# Nanobody variants against a Rhodococcus TetR family regulator

Target, a putative TetR family transcriptional regulator from Rhodococcus: MSSGEASILTAAKALFAERGYASTTIKDIAVAAGYSPALVMKIYGSKARLYSAAIPSAPPMDEDPNADATGNIGCQLVEKLVARRESDETDPWAMLAVHVHEAPDPDAARAEIKERYVHGIARRIGDTEPGLVRSQVVVSLLLGLATGMRTLELLGEDSLSSKDLIRRYGSLIQTVVDEIEPVSEHESDISGTVEE

Starting nanobody binder, numbered sequentially along the chain: QVQLQESGGGLVQPGGSLRLSCAASGFTLSDYDMRWYRQAPGEEREFVAFIFIFLGITNYADSVKGRFTISRDNGKNTLYLQMNSLKPEDTAVYFCVADDPFLSDSWGQGTQVTVSS

Co-folded model of the target and the binder:
Amino acid sequence: MSSGEASILTAAKALFAERGYASTTIKDIAVAAGYSPALVMKIYGSKARLYSAAIPSAPPMDEDPNADATGNIGCQLVEKLVARRESDETDPWAMLAVHVHEAPDPDAARAEIKERYVHGIARRIGDTEPGLVRSQVVVSLLLGLATGMRTLELLGEDSLSSKDLIRRYGSLIQTVVDEIEPVSEHESDISGTVEE
Amino acid sequence: QVQLQESGGGLVQPGGSLRLSCAASGFTLSDYDMRWYRQAPGEEREFVAFIFIFLGITNYADSVKGRFTISRDNGKNTLYLQMNSLKPEDTAVYFCVADDPFLSDSWGQGTQVTVSS
Repeated sequence: MSSGEASILTAAKALFAERGYASTTIKDIAVAAGYSPALVMKIYGSKARLYSAAIPSAPPMDEDPNADATGNIGCQLVEKLVARRESDETDPWAMLAVHVHEAPDPDAARAEIKERYVHGIARRIGDTEPGLVRSQVVVSLLLGLATGMRTLELLGEDSLSSKDLIRRYGSLIQTVVDEIEPVSEHESDISGTVEE
Repeated sequence: QVQLQESGGGLVQPGGSLRLSCAASGFTLSDYDMRWYRQAPGEEREFVAFIFIFLGITNYADSVKGRFTISRDNGKNTLYLQMNSLKPEDTAVYFCVADDPFLSDSWGQGTQVTVSS
């Protein structure tokens, strides 16, 4: 990172923390950093991209010691959502869609969600594929469950017990977690033949 | 080494105010969604407030909405809970939590708030 880039990022972090995203402009950041708005835009491309770079990195979400590689991570993920419903807690998963719709910059909100949730899940399930499709499916399933339960009041105890919900939905998520990438012609286990 | 330590609890009259603090050491508090919980004797833990790390969005339990305010000071690495218009039913041990949206959370040891009538 160049010293000019570092200065712009430092100014952005300070101003976004002090004033919030909506009340901070590229010009404000450029003036504070001692550079032109044109240079800031050349480096970052948009206020939303600069904001995404300026958000503190989420610390690595270390593996739960009880959620080893052989554990059923699908059920563990659903258990947390169900526990929050049972405790009548606000669930950040159920707020994600509302956050995007109400945010002054929906692109920045989407970038925040992708960085924290999609990449966070990818680390936990070992998804290293380009595009992180398995991770995106897992995030979509958890988002759908949280929103369905909390916003639409679906899958209440009258419909499905919490134990059965964890088992069923956890199994759906676990199927995605365990999914093997589609077979390609370059798989080492497919020796010697591509069809005639 | 990673620790959350609550303080600022005590005895207060109904209608009074208190400000709880939660100091973080061993990590940067602003990297986490943060929550306050409370637990009255003989009861389950109850959600009180949370603050999202992005955009500063907050949310509250219905029982405290309009009376309590969650905030943080990144320069002091500290989370706050401003509690106004306190009622006897607010009596509890209050915990701050660094919230992991997926699996594990980090919890403080708690601070006692007593609202006596």

All structures, and all gains, losses and ties in binding, were computed rather than measured.

## 1. D31F/S104T

The predicted verdict on D31F/S104T was destabilizing for binding, compared with the starting baseline. Binder D31, in CDR1, had rested against target P59 and made a backbone hydrogen bond to target R116, while S104 in CDR3 only grazed target D64 and K80. The variant could not be placed reliably, so its contacts offered no explanation.

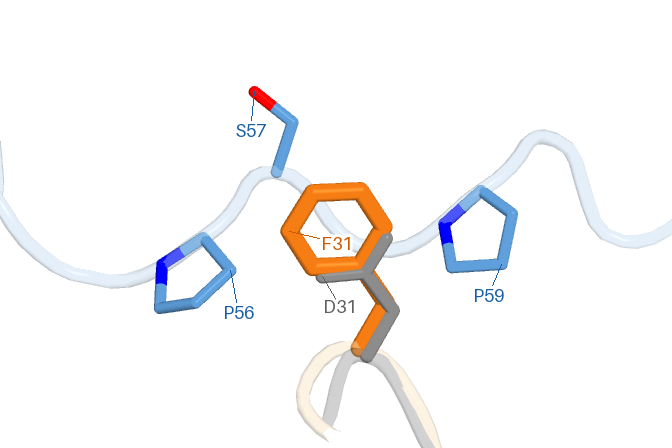
D31F overlaid on the earlier pose, with the old side chain gray, the new one orange and target P56, S57 and P59 blue. Here and below, any dashes link polar atoms that lie close in one sampled model; the discussion ignores those that don't recur across predictions.

## 2. D31F/F54K

The D31F/F54K replacements reduced predicted affinity for the target. The ring of binder F54, in CDR2, had lain against target I55, E112 and R116. The pair exchanged a charge for a ring at one site and a ring for a charge at the other, but no dependable structure showed which mattered.

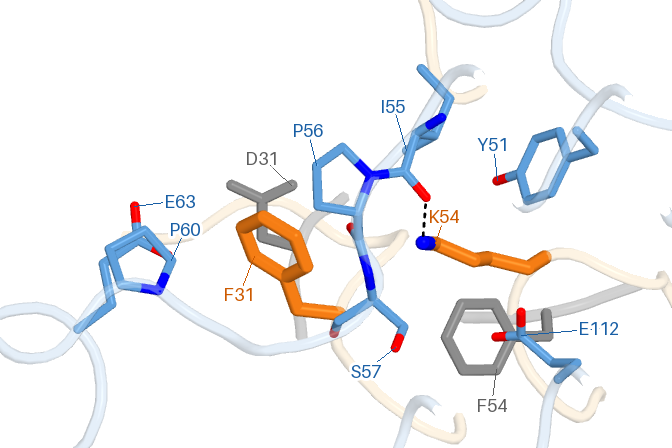
D31F and F54K with target Y51, I55, P56, S57, P60, E63 and E112.

## 3. F50L/D105E

Computed against the baseline, F50L/D105E came out strongly negative for binding. Binder F50 in CDR2 had touched target T90, and D105 in CDR3 had formed a salt bridge with target K80. The new pose was uncertain; leucine may have covered too little surface, or the longer glutamate may have misplaced its charge.

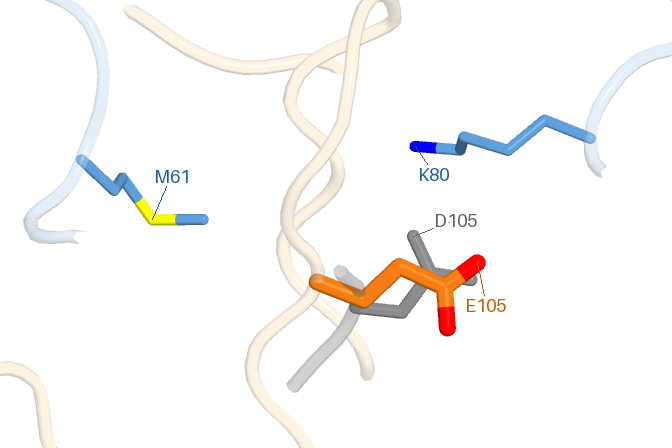
D105E with target M61 and K80.

## 4. R35M/F50Y

The modelled binding outlook for R35M/F50Y was negative. Binder R35, in CDR1, had made a salt bridge to target E89 and a hydrogen bond to the backbone of target T90. Methionine could replace neither, and tyrosine added a hydroxyl to the ring beside target T90. Without a trustworthy pose, either remained a possible cause.

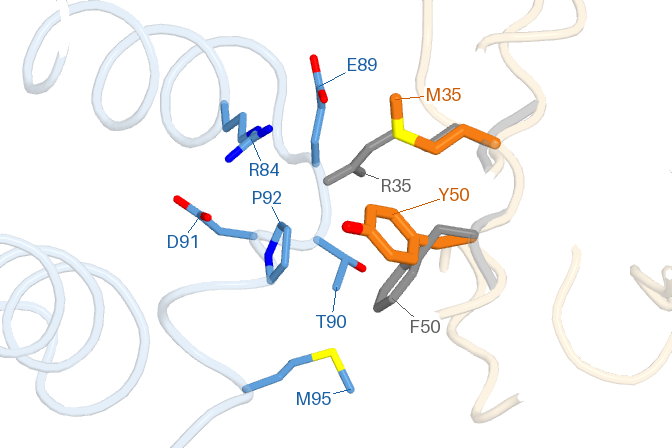
R35M and F50Y overlaid on the earlier pose, with target R84, E89, T90, D91, P92 and M95.

## 5. F54H/F102K

Relative to the baseline, F54H/F102K greatly weakened the predicted association. Binder F102, in CDR3, had sat among target L77, W93, Y117, G120, I121 and R124. Burying lysine's charge in this largely hydrophobic pocket was probably costly, although the pose was unresolved and the more polar ring at binder position 54 may have contributed.

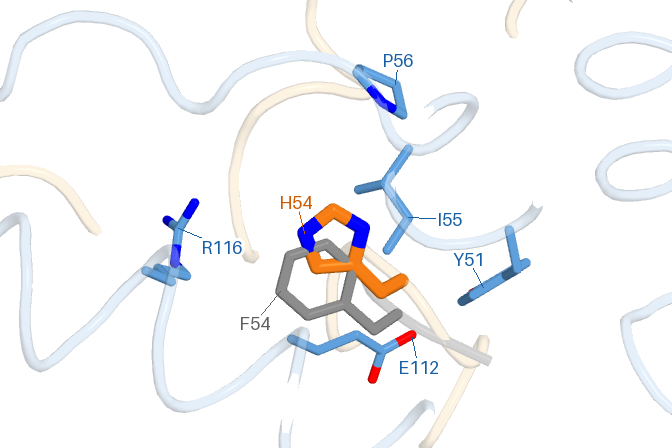
F54H overlaid on the earlier pose, with target Y51, I55, P56, E112 and R116.

## 6. F52W/F54L

Variant F52W/F54L was predicted to destabilize binding. In CDR2, it enlarged the ring that had met target H99 and removed the ring beside target I55, E112 and R116. Crowding and lost contact area were both plausible, but no reliable model distinguished them.

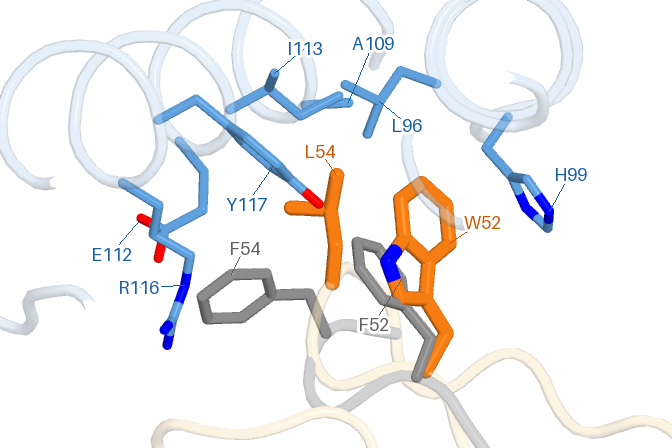
F52W and F54L with target L96, H99, A109, E112, I113, R116 and Y117.

## 7. L55F

The L55F replacement lowered expected affinity. Binder L55, in CDR2, had contacted target Y21 and H99. Although the new contacts were uncertain, this single change suggested that the site accommodated a branched aliphatic side chain better than a larger, rigid ring.

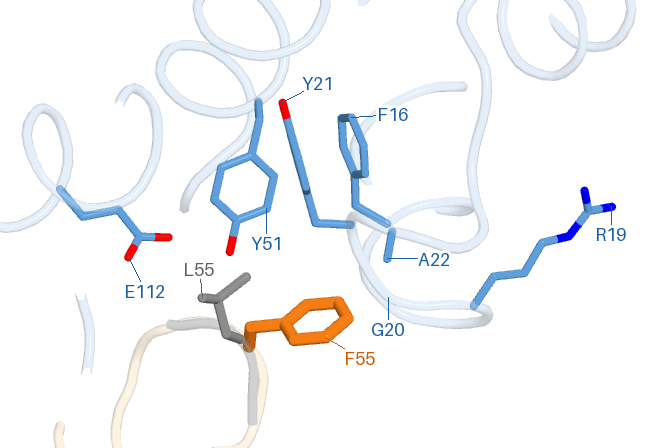
L55F overlaid on the earlier pose, with target F16, R19, G20, Y21, A22, Y51 and E112.

## 8. I53W/N59L

Against the baseline, the computed outcome of I53W/N59L was sharply negative. In CDR2, I53 had leaned on target R116 and N59 on target T90. Tryptophan may have been too bulky, or leucine a poor partner for the polar threonine; no clear pose emerged to settle it.

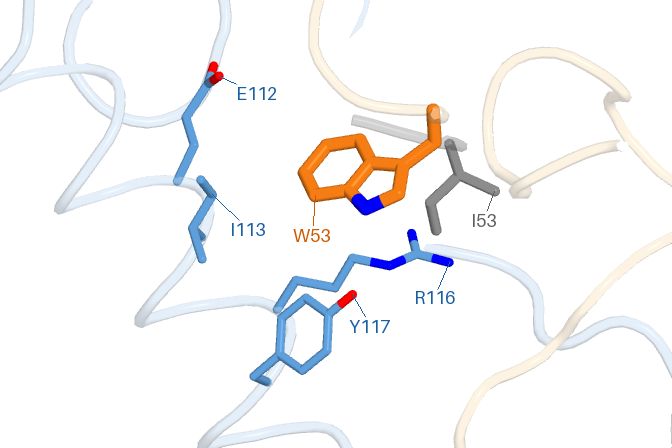
I53W with target E112, I113, R116 and Y117.

## 9. Y32F/R35Y

For Y32F/R35Y, the predicted binding outlook was strongly negative. Binder Y32, in CDR1 beside target P59, lost its hydroxyl, and position 35 again lost the charge that had paired with target E89. The geometry was uncertain, but both variants with a neutral residue at 35 fared worse, suggesting that the salt bridge mattered. The starting design remained the baseline.

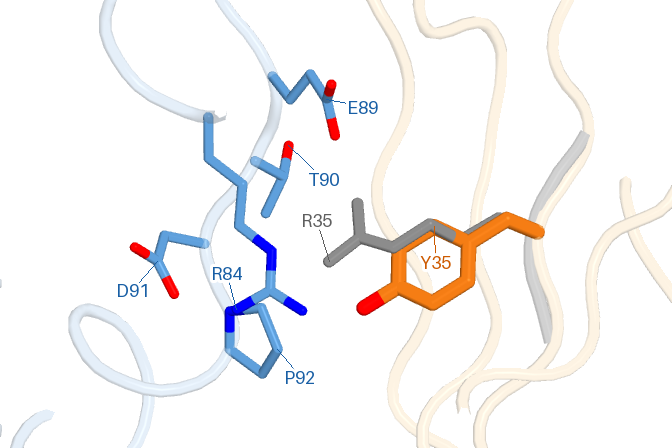
R35Y overlaid on the earlier pose, with target R84, E89, T90, D91 and P92.

## 10. R35K/I53L

Relative to the baseline, R35K/I53L strengthened the modelled association and was carried forward. Binder K35 kept the salt bridge to target E89 and also lay against that residue. It gave up the hydrogen bond to target T90 and remained near the positive target R84. Binder L53 touched target R116, as isoleucine had.

Elsewhere, binder F54 lost contact with target E112, and binder D100 with target M61. Preserving charge and hydrophobicity while changing shape may have eased the fit, but the contacts did not clearly explain the gain.

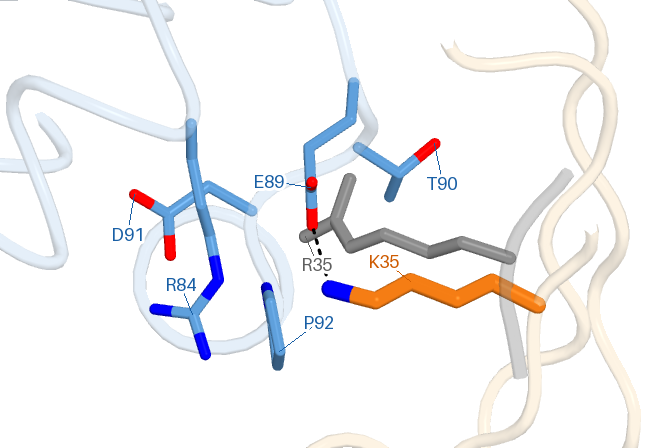
R35K with target R84, E89, T90, D91 and P92.

## 11. F54K/P101G

The computed verdict on F54K/P101G was stabilizing, and it became the baseline. Binder F54 had by then been lying against target H99 and I113; K54 instead contacted the acidic target E112 and made a backbone hydrogen bond to it. In CDR3, G101 kept proline's backbone hydrogen bond to target W93 but lost its contact with target Y117.

The pose shifted. Binder D33 gained a salt bridge to target R116, binder F50 reached target M95, and binder L53 moved from target R116 to E112. Binder D100 lost backbone hydrogen bonds to target K80 and R84. Since F54K had fared worse in variant 2, its value may have depended on glycine's flexibility or the other surrounding replacements.

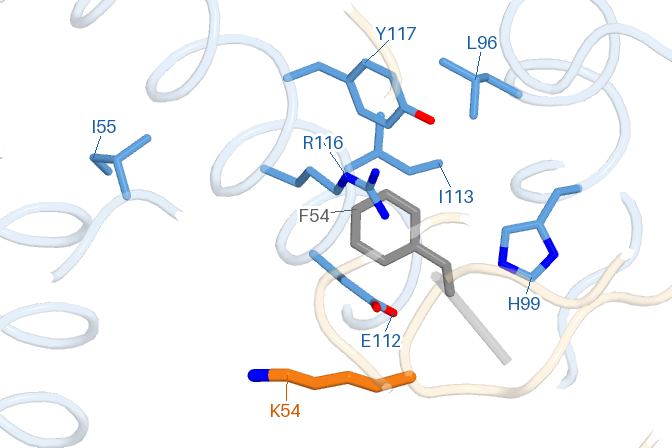
F54K with target I55, L96, H99, E112, I113, R116 and Y117.

## 12. Y32I/D33S

The Y32I/D33S replacements greatly reduced predicted affinity. In CDR1, Y32 had contacted target P56, while D33 touched target P92 and paired with target R116. Serine could not keep that salt bridge, and isoleucine lacked the aromatic face that suits proline. Either loss could have mattered, and no dependable pose was obtained.

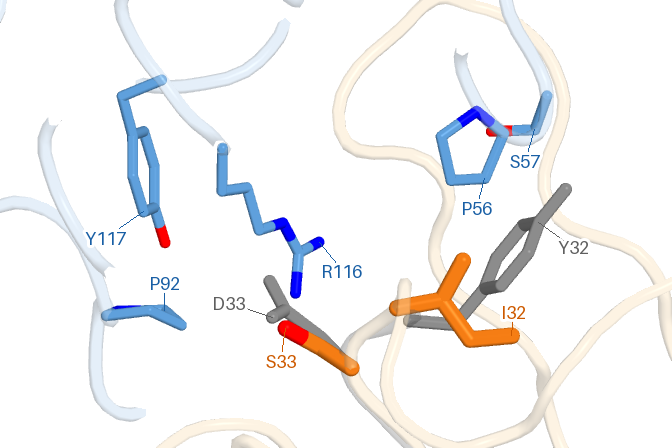
Y32I and D33S overlaid on the earlier pose, with target P56, S57, P92, R116 and Y117.

## 13. D31F

Computed against the baseline, D31F was positive for binding and was kept. Binder D31 had formed a salt bridge with target K13. F31 instead lay along the target loop of P56, S57, A58, P59 and P60, retaining the backbone hydrogen bond to target R116. Aromatic rings stack well on prolines, which probably favored the exchange.

Binder Y32 and K54 gained hydrogen bonds to the backbones of target E63 and I55, respectively, while the losses included binder L55's contact with target H99. D31F had appeared in the poorer variants 1 and 2, so its benefit may have required the shifted pose.

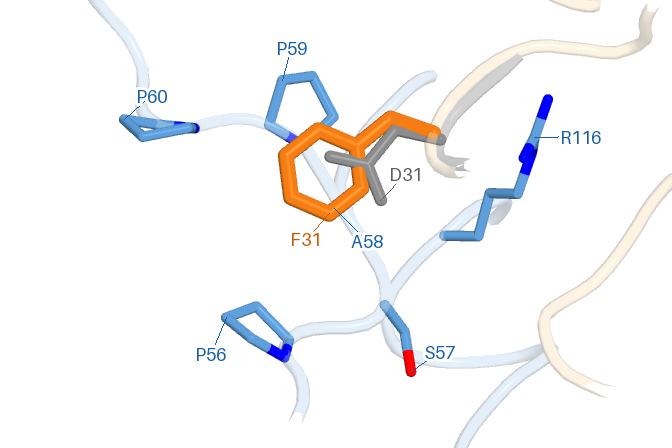
D31F with the old binder overlaid on the new pose, beside target P56, S57, A58, P59, P60 and R116.

## 14. S104T

The predicted binding outlook for S104T was roughly neutral, and serine was retained. Binder S104 had made a hydrogen bond to target N66 and a backbone hydrogen bond to target K80. T104 only brushed the latter, and binder D100 also lost its bond to target N66. These bonds apparently contributed little on balance.

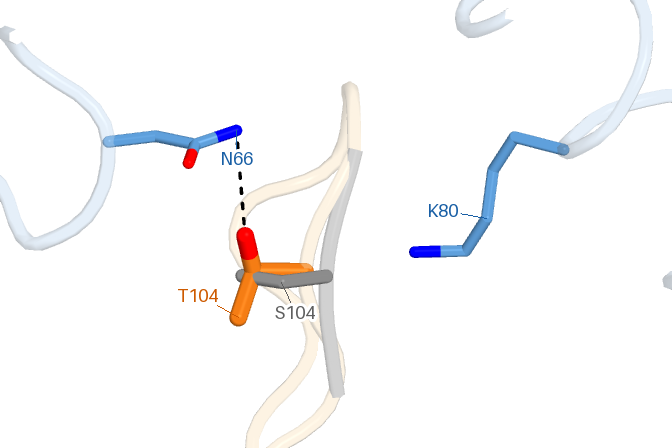
S104T with target N66 and K80.

## 15. I57F

Relative to the baseline, I57F weakened the predicted association. Binder I57, in CDR2, had rested on target H99. F57 met target M95 instead, while binder F52 lost its own contact there. The larger ring seemed to compete with its neighbor, and a regained backbone hydrogen bond between binder D100 and target R116 apparently did not compensate.

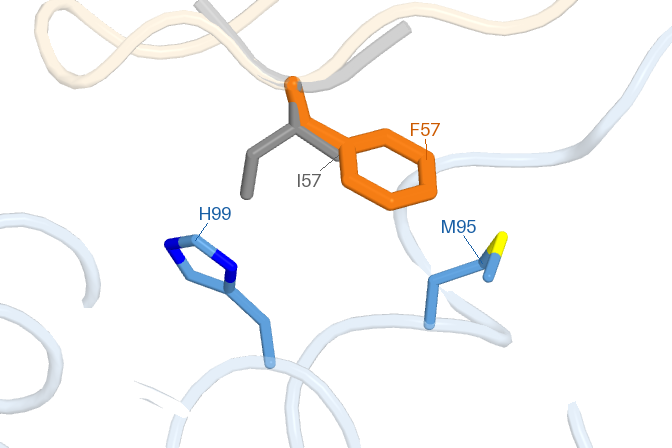
I57F with target M95 and H99.

## 16. K54F

Variant K54F was computed to destabilize binding. Binder K54 had contacted target Y51, I55, S57 and E112, with hydrogen bonds to the last three. Phenylalanine made none of those bonds and touched only target E112 and R116. The pose shifted, moving binder F31 off target S57, A58 and P59 and onto target F16 and A17. Lysine therefore appeared to help hold CDR1 against the proline-rich loop.

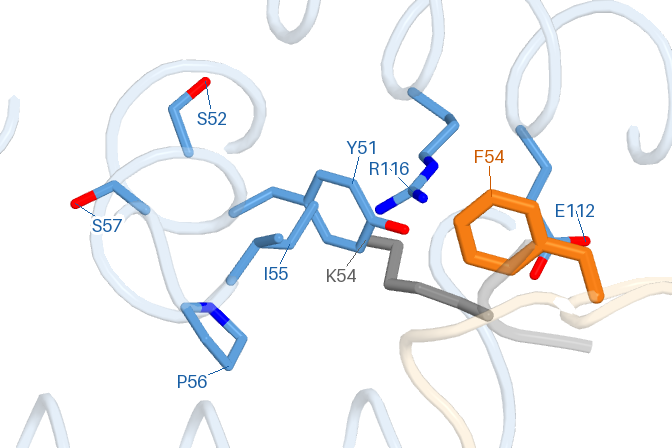
K54F with target Y51, S52, I55, P56, S57, E112 and R116.

## Final design and the target's preferences

The best design was variant 13, carrying D31F/R35K/I53L/F54K/P101G. It was predicted to bind far better than the start, with a confidently modelled interface.

Final sequence: QVQLQESGGGLVQPGGSLRLSCAASGFTLSFYDMKWYRQAPGEEREFVAFIFLKLGITNYADSVKGRFTISRDNGKNTLYLQMNSLKPEDTAVYFCVADDGFLSDSWGQGTQVTVSS

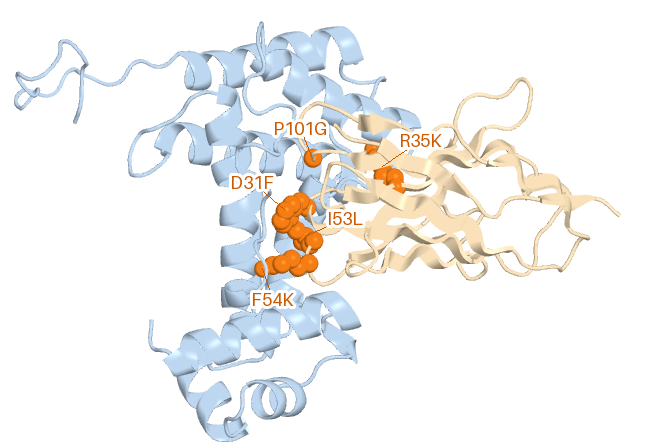
The final complex, with the target pale blue, the binder pale orange and side chains differing from the start as orange spheres.

The predictions favored two aromatic anchors on the binder: F102 in the pocket around target W93, Y117 and I121, and, once the other replacements were present, F31 along target P56 to P60. They also favored lysine at binder position 35, paired with target E89, and at 54, hydrogen bonding to target I55 and S57. Binder aspartates complemented the target's basic residues: D33 met R116, D99 met K80 and R84, D100 met R124, and D105 met K80. Binder F50 and F52 covered the surface around target P92, while L53 and G101 were favored only as members of pairs.

The predictions disfavored phenylalanine at binder positions 55 and 57, and at 54 in the final setting. On the less direct evidence of paired replacements, they also argued against neutralizing binder position 33 or 35, placing tryptophan at 52 or 53, and putting a positive charge at 102.